Engineer: The target is a putative orphan protein from Pseudoalteromonas tunicata, possibly just one domain of it: MKYVLALVAISIASYLYYQEMKIEQAKEQYSLLLQKLDSTKVNTLEIKNALSLKLQVSCNEAQEQLLNQGSTKEECLSYYQSFNQECLDKVFRLAPIELSSKSEFMDYAKRYQRCILPIDLANISATFL

The starting binder is an antibody Fv: VH: QVQLQESGAEVMKPGASVKISCKATGYDFTDDDIEWMKQRPGGGLEYIGEIEPGIDDPYYNEKFKGKATFTADTSSNTAYMQLSSLTSEDSAVYYCARKYNRVSYWGQGTTLTVSS VL: DIELTQSPATLSVTPGDSVSLSCRASQSINNFVHWYQQKSHEPPRLLIKYSNKLESGIPSRFSGSGSGTDFTLSINSVETEDFGMYFCGQNYNLLMTFGGGTKLEIK

This is the structural model for those sequences.
Amino acid sequence: MKYVLALVAISIASYLYYQEMKIEQAKEQYSLLLQKLDSTKVNTLEIKNALSLKLQVSCNEAQEQLLNQGSTKEECLSYYQSFNQECLDKVFRLAPIELSSKSEFMDYAKRYQRCILPIDLANISATFL
Amino acid sequence: QVQLQESGAEVMKPGASVKISCKATGYDFTDDDIEWMKQRPGGGLEYIGEIEPGIDDPYYNEKFKGKATFTADTSSNTAYMQLSSLTSEDSAVYYCARKYNRVSYWGQGTTLTVSS
Amino acid sequence: DIELTQSPATLSVTPGDSVSLSCRASQSINNFVHWYQQKSHEPPRLLIKYSNKLESGIPSRFSGSGSGTDFTLSINSVETEDFGMYFCGQNYNLLMTFGGGTKLEIK
């Protein structure tokens, strides 16, 4: 009995550590993309992938803020899962093949986020991307 | 405070064209799409389409392609819908709305009457 | 197209009654349904957003529920100012659609 409970606890802890590592890696990748925009052109596909990953990570990290607004991270992730592709297609329909301006990137990020997230989440989602 | 102010009522003859305006105040006009809706007598509501004003990117309900044309003027914070080749079927109240995070916030409406 | 079916078409009640209005979607739309009230010669007014979230300034006698395909607007103790048309609308995808409406009228 007690050894089975210990193994379950170890497994849960390992899973949580792995998830935290993935979150930190995604945040670093996003920061490097932003720095890259200051100096080189970045392919719009790379930008779409970075926005998708960063929003997903932001939902995962914002549980307390989401609860304060009457939502949960599960609800945030469900909007992401439901609308990510539609909103990428809409927001980037007229985008050039490459972006080289952080300002231009932030305009796309803002439009993308507003396309996916409900109004109540907008008050805290300004910090997601 | 956020406000959408539409142009005044119009009476038109069949075959003419009309341009309805929607002036936005109280928010950054380029942040949110402007939607257009039709409400015929009897109350039914139809979505005509929307425009993303900052990049002049319209989307049309297939039923209204060729009938409606959207434009936007960011210098005056005003969206426009032009209806062409008017018929009596175009007699309705037309609303613009701000799409804020997938929720619509409506203007006061413009009544269009098309009669011989 | 996502079809929204509202029922009943007309609901006749006495002030003080509690009522429920139905909106059914032809496919799952999560919670992306919004409820609007429209009085004669007025634009639609947002009451409930995302199925169950009360819009600021709307009386607490209004509430919403449902997820997926079946949605309900409830009015607890109807007041004389509540008579009019009620529409549900969805913006789950770009092609927005609306229900046919429910007329709330005095008995």

What does the site look like?

Analyst: It is mostly helical. H: and L: mark the antibody's heavy and light chains, each numbered sequentially, and target residues have no prefix. Acidic heavy-chain residues meet Lys90, Arg93, Lys110, Arg111 and Arg114. CDR-H3 reaches Glu86 and the loop around Pro118, while the light chain covers Tyr79 and Phe83. All structures and outcomes here are computed, so every verdict comes from a prediction rather than an experiment.

Engineer: Each step is compared with the parent sequence, the best design so far. What comes of changing L:phenylalanine 32 to valine?

Analyst: It ranks higher and becomes the parent sequence. In CDR-L1, the phenylalanine lies against Tyr79 and Phe83, whereas valine keeps only Phe83. Nearby, L:Asn30 gains a hydrogen bond to Ser78. A smaller side chain may let the loop settle better against this helix.

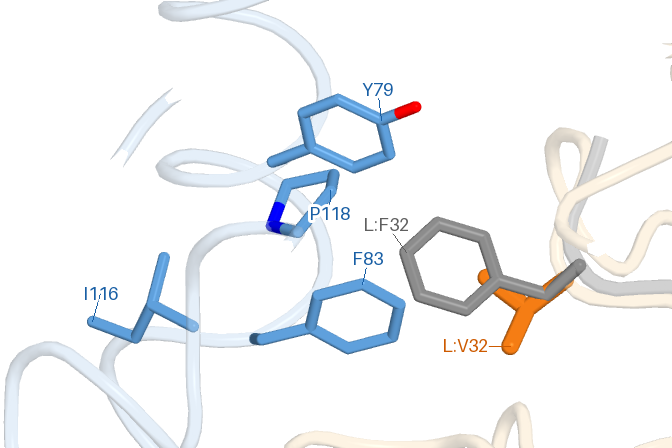
L:Phenylalanine 32 to valine beside Tyr79 and Phe83, with the old side chain gray, the new one orange and target residues blue. Only one of the repeated predictions is pictured each time, with dashes for its possible hydrogen bonds; a bond that most other predictions lack is treated as absent in the text.

Engineer: And H:arginine 102 to methionine?

Analyst: The modelled interface deteriorates sharply, and no reliable placement emerges. This CDR-H3 arginine rests on Phe83, forms a salt bridge with Glu86 and hydrogen-bonds to the Cys115 backbone. Methionine offers a long side chain but neither polar interaction, which probably explains the loss.

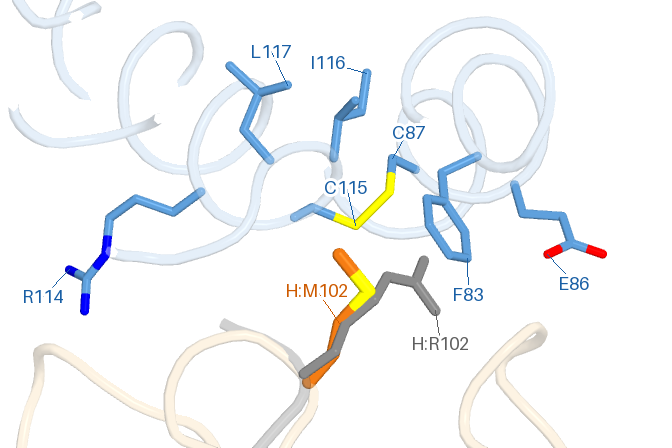
H:Arginine 102 to methionine near Phe83, Glu86 and Cys115.

Engineer: What about H:isoleucine 55 to alanine, L:valine 32 to tyrosine and L:asparagine 93 to aspartate together?

Analyst: That ranks far lower, with the docking left uncertain. In the parent sequence, H:Ile55 grazes Leu94, L:Val32 contacts Phe83 and L:Asn93 brushes Glu86. Tyrosine restores bulk at L:32, and aspartate could repel Glu86, but the effects cannot be separated.

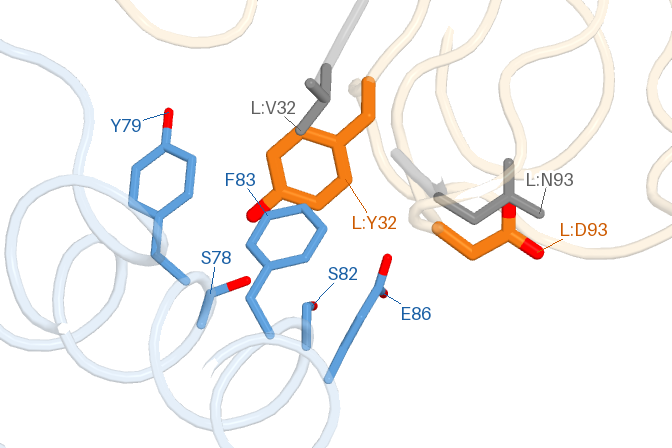
L:Valine 32 to tyrosine and L:asparagine 93 to aspartate near Tyr79, Phe83 and Glu86.

Engineer: How does H:asparagine 101 to arginine fare?

Analyst: The modelled interface improves, and the change is carried forward. Asparagine hydrogen-bonds to the backbone of Arg114 and Leu117 and lies against Arg114 and Ile119. Arginine keeps the Leu117 bond and that packing, adds contact with Pro118 and Ala122, and hydrogen-bonds to Gln113 and Ser125. Its reach apparently outweighs the cost of a positive charge near Arg114.

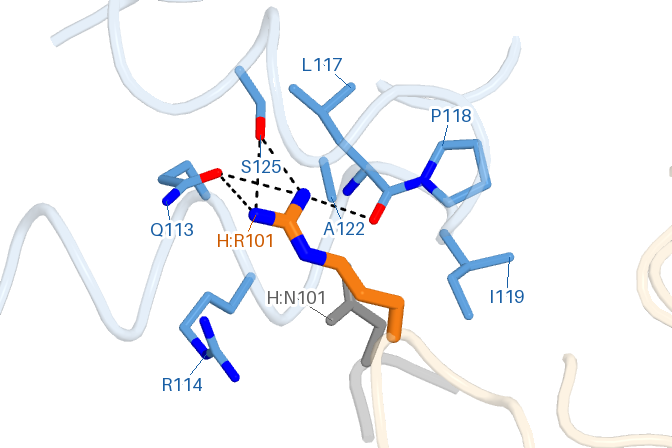
H:Asparagine 101 to arginine among Gln113, Arg114, Leu117, Ile119 and Ser125.

Engineer: Suppose we change H:tyrosine 105 to glycine, L:tyrosine 50 to phenylalanine and L:tyrosine 92 to phenylalanine.

Analyst: The design ranks lower and is dropped. H:105 loses a glancing contact with Ile119, L:50 still meets Tyr79 and Pro118, and L:92 keeps Phe83 but loses Ser82. The missing hydroxyls or a more flexible CDR-H3 could be responsible.

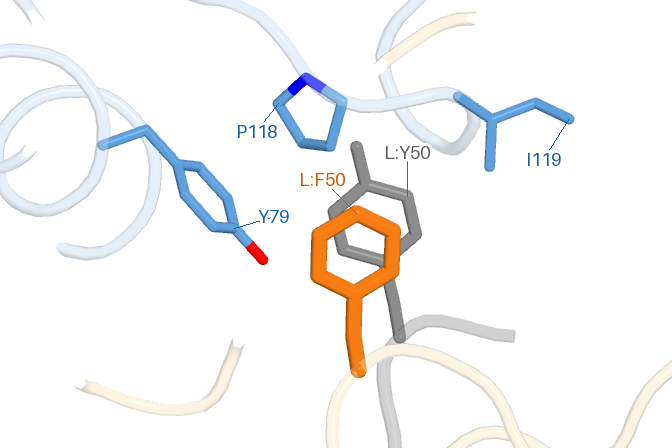
L:Tyrosine 50 to phenylalanine beside Tyr79 and Pro118.

Engineer: What happens with H:isoleucine 55 to arginine, L:tyrosine 50 to phenylalanine and L:lysine 53 to glutamine?

Analyst: The modelled interface deteriorates, so the parent sequence stays. Where isoleucine only skims the target, H:Arg55 forms a salt bridge with Asp107 and a hydrogen bond to Tyr108, though close to the positive Arg111. In CDR-L2, L:50 loses Tyr79 and L:53 loses its salt bridge with Asp120. Those losses may outweigh the gains.

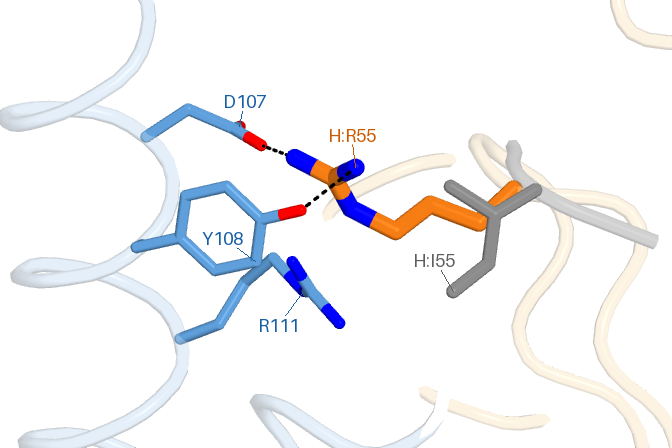
H:Isoleucine 55 to arginine near Asp107, Tyr108 and Arg111.

Engineer: And H:tyrosine 100 to arginine alone?

Analyst: It ranks about the same and is not kept. Tyrosine lies against Arg114 and Ile119, and arginine retains only Ile119. Arg114 trades its salt bridge with H:Asp32 for a hydrogen bond to the H:Asp31 backbone. The aromatic ring seems dispensable.

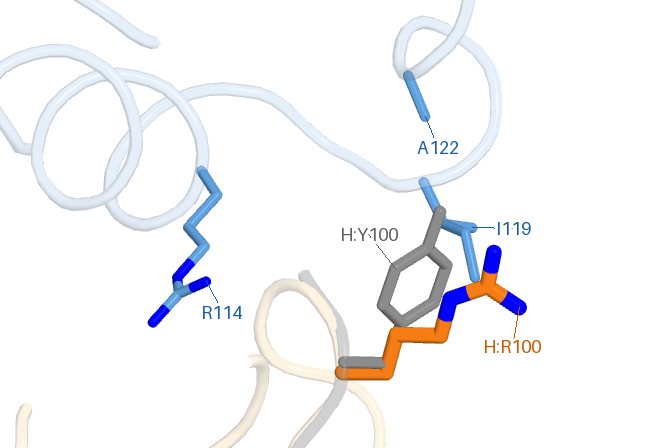
H:Tyrosine 100 to arginine near Arg114 and Ile119.

Engineer: How about H:tyrosine 100 to valine, H:arginine 102 to tyrosine and L:tyrosine 50 to glutamate?

Analyst: This ranks much lower, and the antibody shifts on the target. Neither new heavy-chain residue holds a stable contact, L:Glu50 meets Phe83 instead of Tyr79 and Pro118, and H:Arg101 loses its bond to Leu117. Given the methionine result, removing H:Arg102 is a likely cause, though the other changes may contribute.

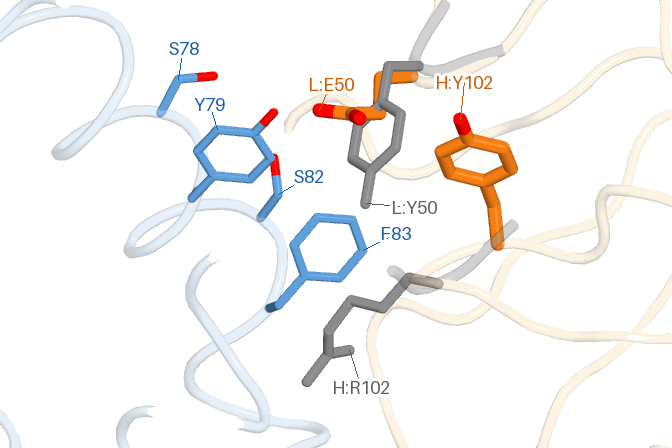
L:Tyrosine 50 to glutamate and H:arginine 102 to tyrosine near Tyr79 and Phe83, with the old binder overlaid on the new pose.

Engineer: What does L:asparagine 93 to methionine do?

Analyst: The ranking is essentially unchanged, and the parent sequence stays. Either side chain only brushes Glu86, while the neighbouring L:Tyr92 loses contact with Ser82. This CDR-L3 position appears peripheral.

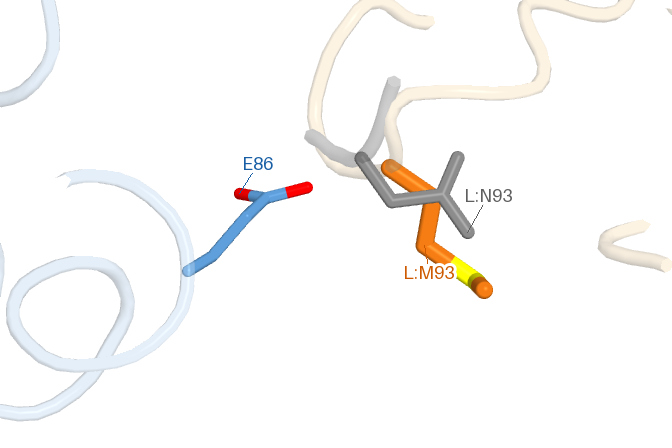
L:Asparagine 93 to methionine beside Glu86.

Engineer: And H:arginine 98 to glycine?

Analyst: The modelled interface deteriorates badly. The arginine's only notable relation to the target is its closeness to the like-charged Arg114, so its own contacts do not explain this. With glycine, Arg114 leaves H:Asp32 for H:Glu52 and the CDR-H1 backbone, and H:Glu52 lets go of Lys90. From the base of CDR-H3, the arginine may organise the surrounding loops.

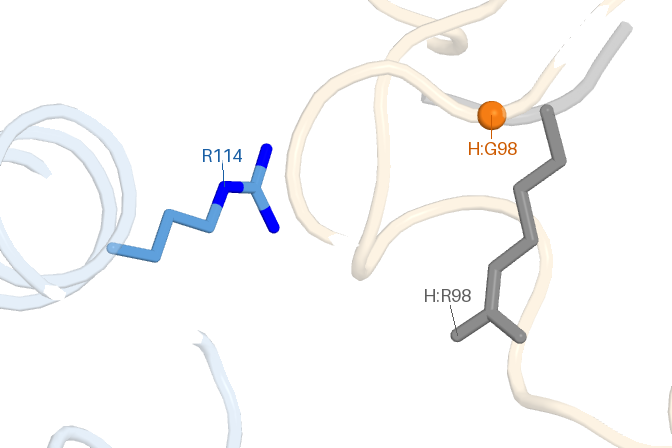
H:Arginine 98 to glycine near Arg114.

Engineer: What about H:arginine 102 to isoleucine?

Analyst: It ranks far lower, with no dependable binding arrangement predicted. Isoleucine might suit Phe83, but it cannot pair with Glu86 or hydrogen-bond to Cys115. As with methionine, hydrophobic contact alone looks insufficient.

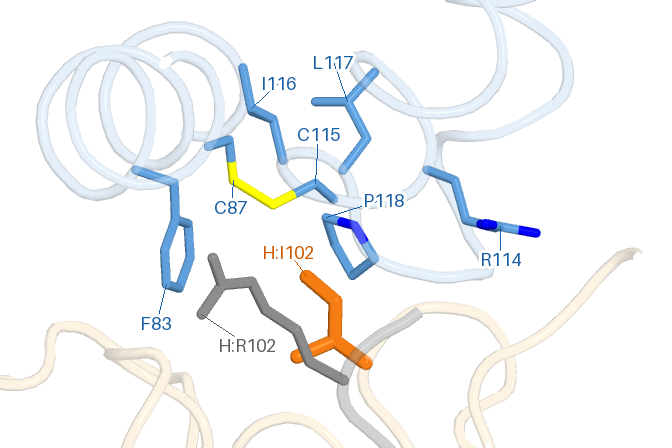
H:Arginine 102 to isoleucine near Phe83 and Cys115.

Engineer: Take H:isoleucine 55 to valine, H:arginine 101 to asparagine and L:asparagine 93 to serine.

Analyst: Together they rank lower and are discarded. H:Val55 sits against Leu94, and L:Ser93 stays at the edge of Glu86. H:Asn101 bonds to the backbone of Leu117 and Pro118 but gives up Gln113, Ala122 and Ser125. That reversal is the likeliest cause, since arginine ranks above asparagine as a single change.

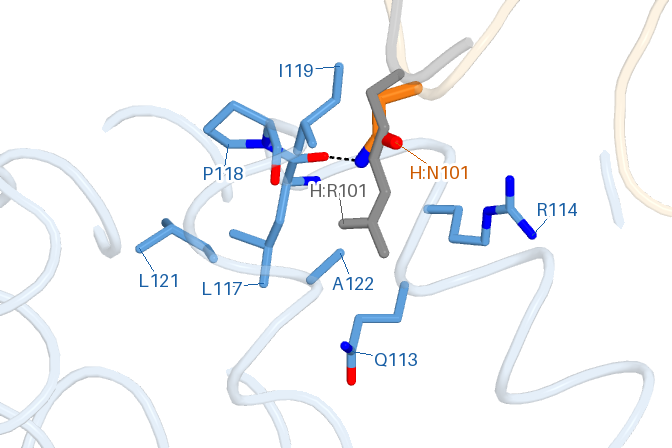
H:Arginine 101 to asparagine near Gln113, Leu117, Pro118 and Ala122.

Engineer: What comes of H:glycine 54 to leucine, H:serine 104 to threonine and L:asparagine 30 to methionine?

Analyst: The modelled interface improves, and all three enter the parent sequence. In CDR-H2, leucine lies against Arg111, where glycine makes no lasting contact. L:Met30 exchanges hydrogen bonds to Ser78 and Ser82 for packing against Ser78 and Tyr79. H:104 stays clear of the target either way. Added nonpolar contact may help, but no single change can take the credit.

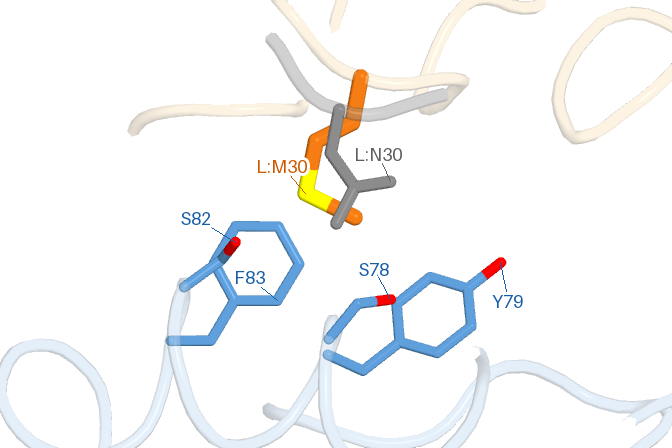
L:Asparagine 30 to methionine beside Ser78, Tyr79 and Ser82.

Engineer: And H:tyrosine 105 to lysine?

Analyst: The design ranks about level, so the change is left out. A faint contact with Ile119 disappears, while H:Arg101 picks up Ala122. The tyrosine evidently contributes little directly.

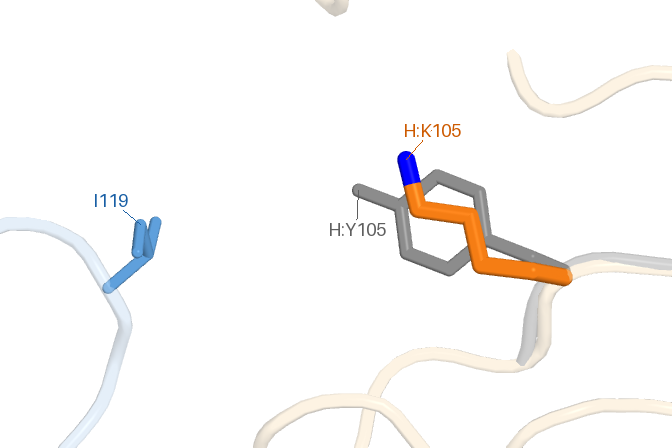
H:Tyrosine 105 to lysine near Ile119.

Engineer: What about H:leucine 54 to alanine, H:isoleucine 55 to valine and H:tyrosine 100 to glutamate?

Analyst: The modelled interface holds steady, and the parent sequence is retained. H:Ala54 still meets Arg111, and H:55 remains in loose contact. H:Glu100 replaces packing against Arg114 and Ile119 with a salt bridge to Arg114, while H:Arg101 loses its bond to Ser125. These positions may be tolerant, or their effects may cancel.

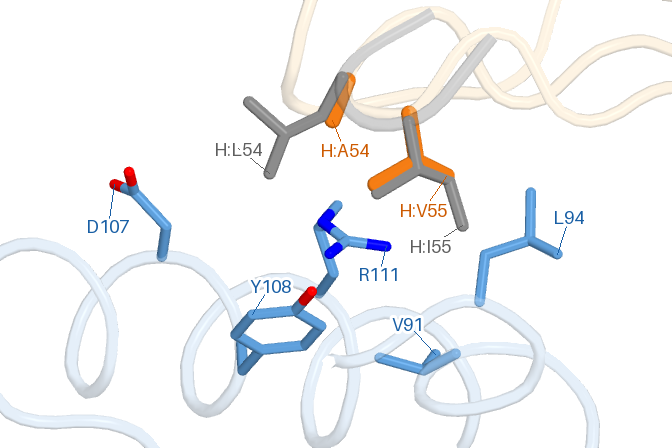
H:Isoleucine 55 to valine and H:leucine 54 to alanine near Leu94, Tyr108 and Arg111.

Engineer: Which design is best overall?

Analyst: The one carrying H:Leu54, H:Arg101, H:Thr104, L:Met30 and L:Val32, which ranks far higher than the start and has a confidently predicted interface: VH: QVQLQESGAEVMKPGASVKISCKATGYDFTDDDIEWMKQRPGGGLEYIGEIEPLIDDPYYNEKFKGKATFTADTSSNTAYMQLSSLTSEDSAVYYCARKYRRVTYWGQGTTLTVSS VL: DIELTQSPATLSVTPGDSVSLSCRASQSIMNVVHWYQQKSHEPPRLLIKYSNKLESGIPSRFSGSGSGTDFTLSINSVETEDFGMYFCGQNYNLLMTFGGGTKLEIK

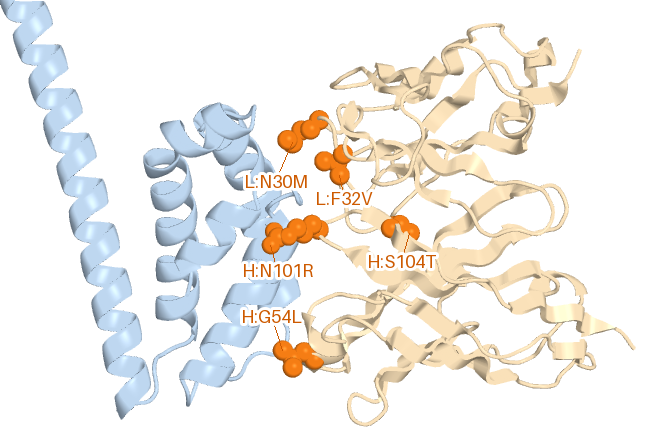
The final complex, with the target pale blue, the binder pale orange and side chains that differ from the start as orange spheres.

Engineer: So what does this target want from a binder?

Analyst: The predictions favor arginine at H:102, where it engages Phe83, Glu86 and the Cys115 backbone, and at H:101, where it spans the Leu117 to Ile119 loop and reaches Gln113 and Ser125. They also favor keeping H:Arg98, probably for structural support. Acidic residues at H:31, H:32, H:33, H:50, H:52 and H:57 complement the target's basic patch, although none is tested here.

On the light chain, they favor the compact valine over an aromatic ring at L:32, against Phe83. L:Met30 and H:Leu54 add nonpolar contact, but improve the ranking only as part of a combination. L:Tyr50 against Tyr79 and Pro118, and L:Lys53 opposite Asp120, seem worth keeping, again on evidence from combined changes. H:100, H:105 and L:93 each accept some substitution. Above all, the predictions argue against a hydrophobic replacement at H:102 or glycine at H:98.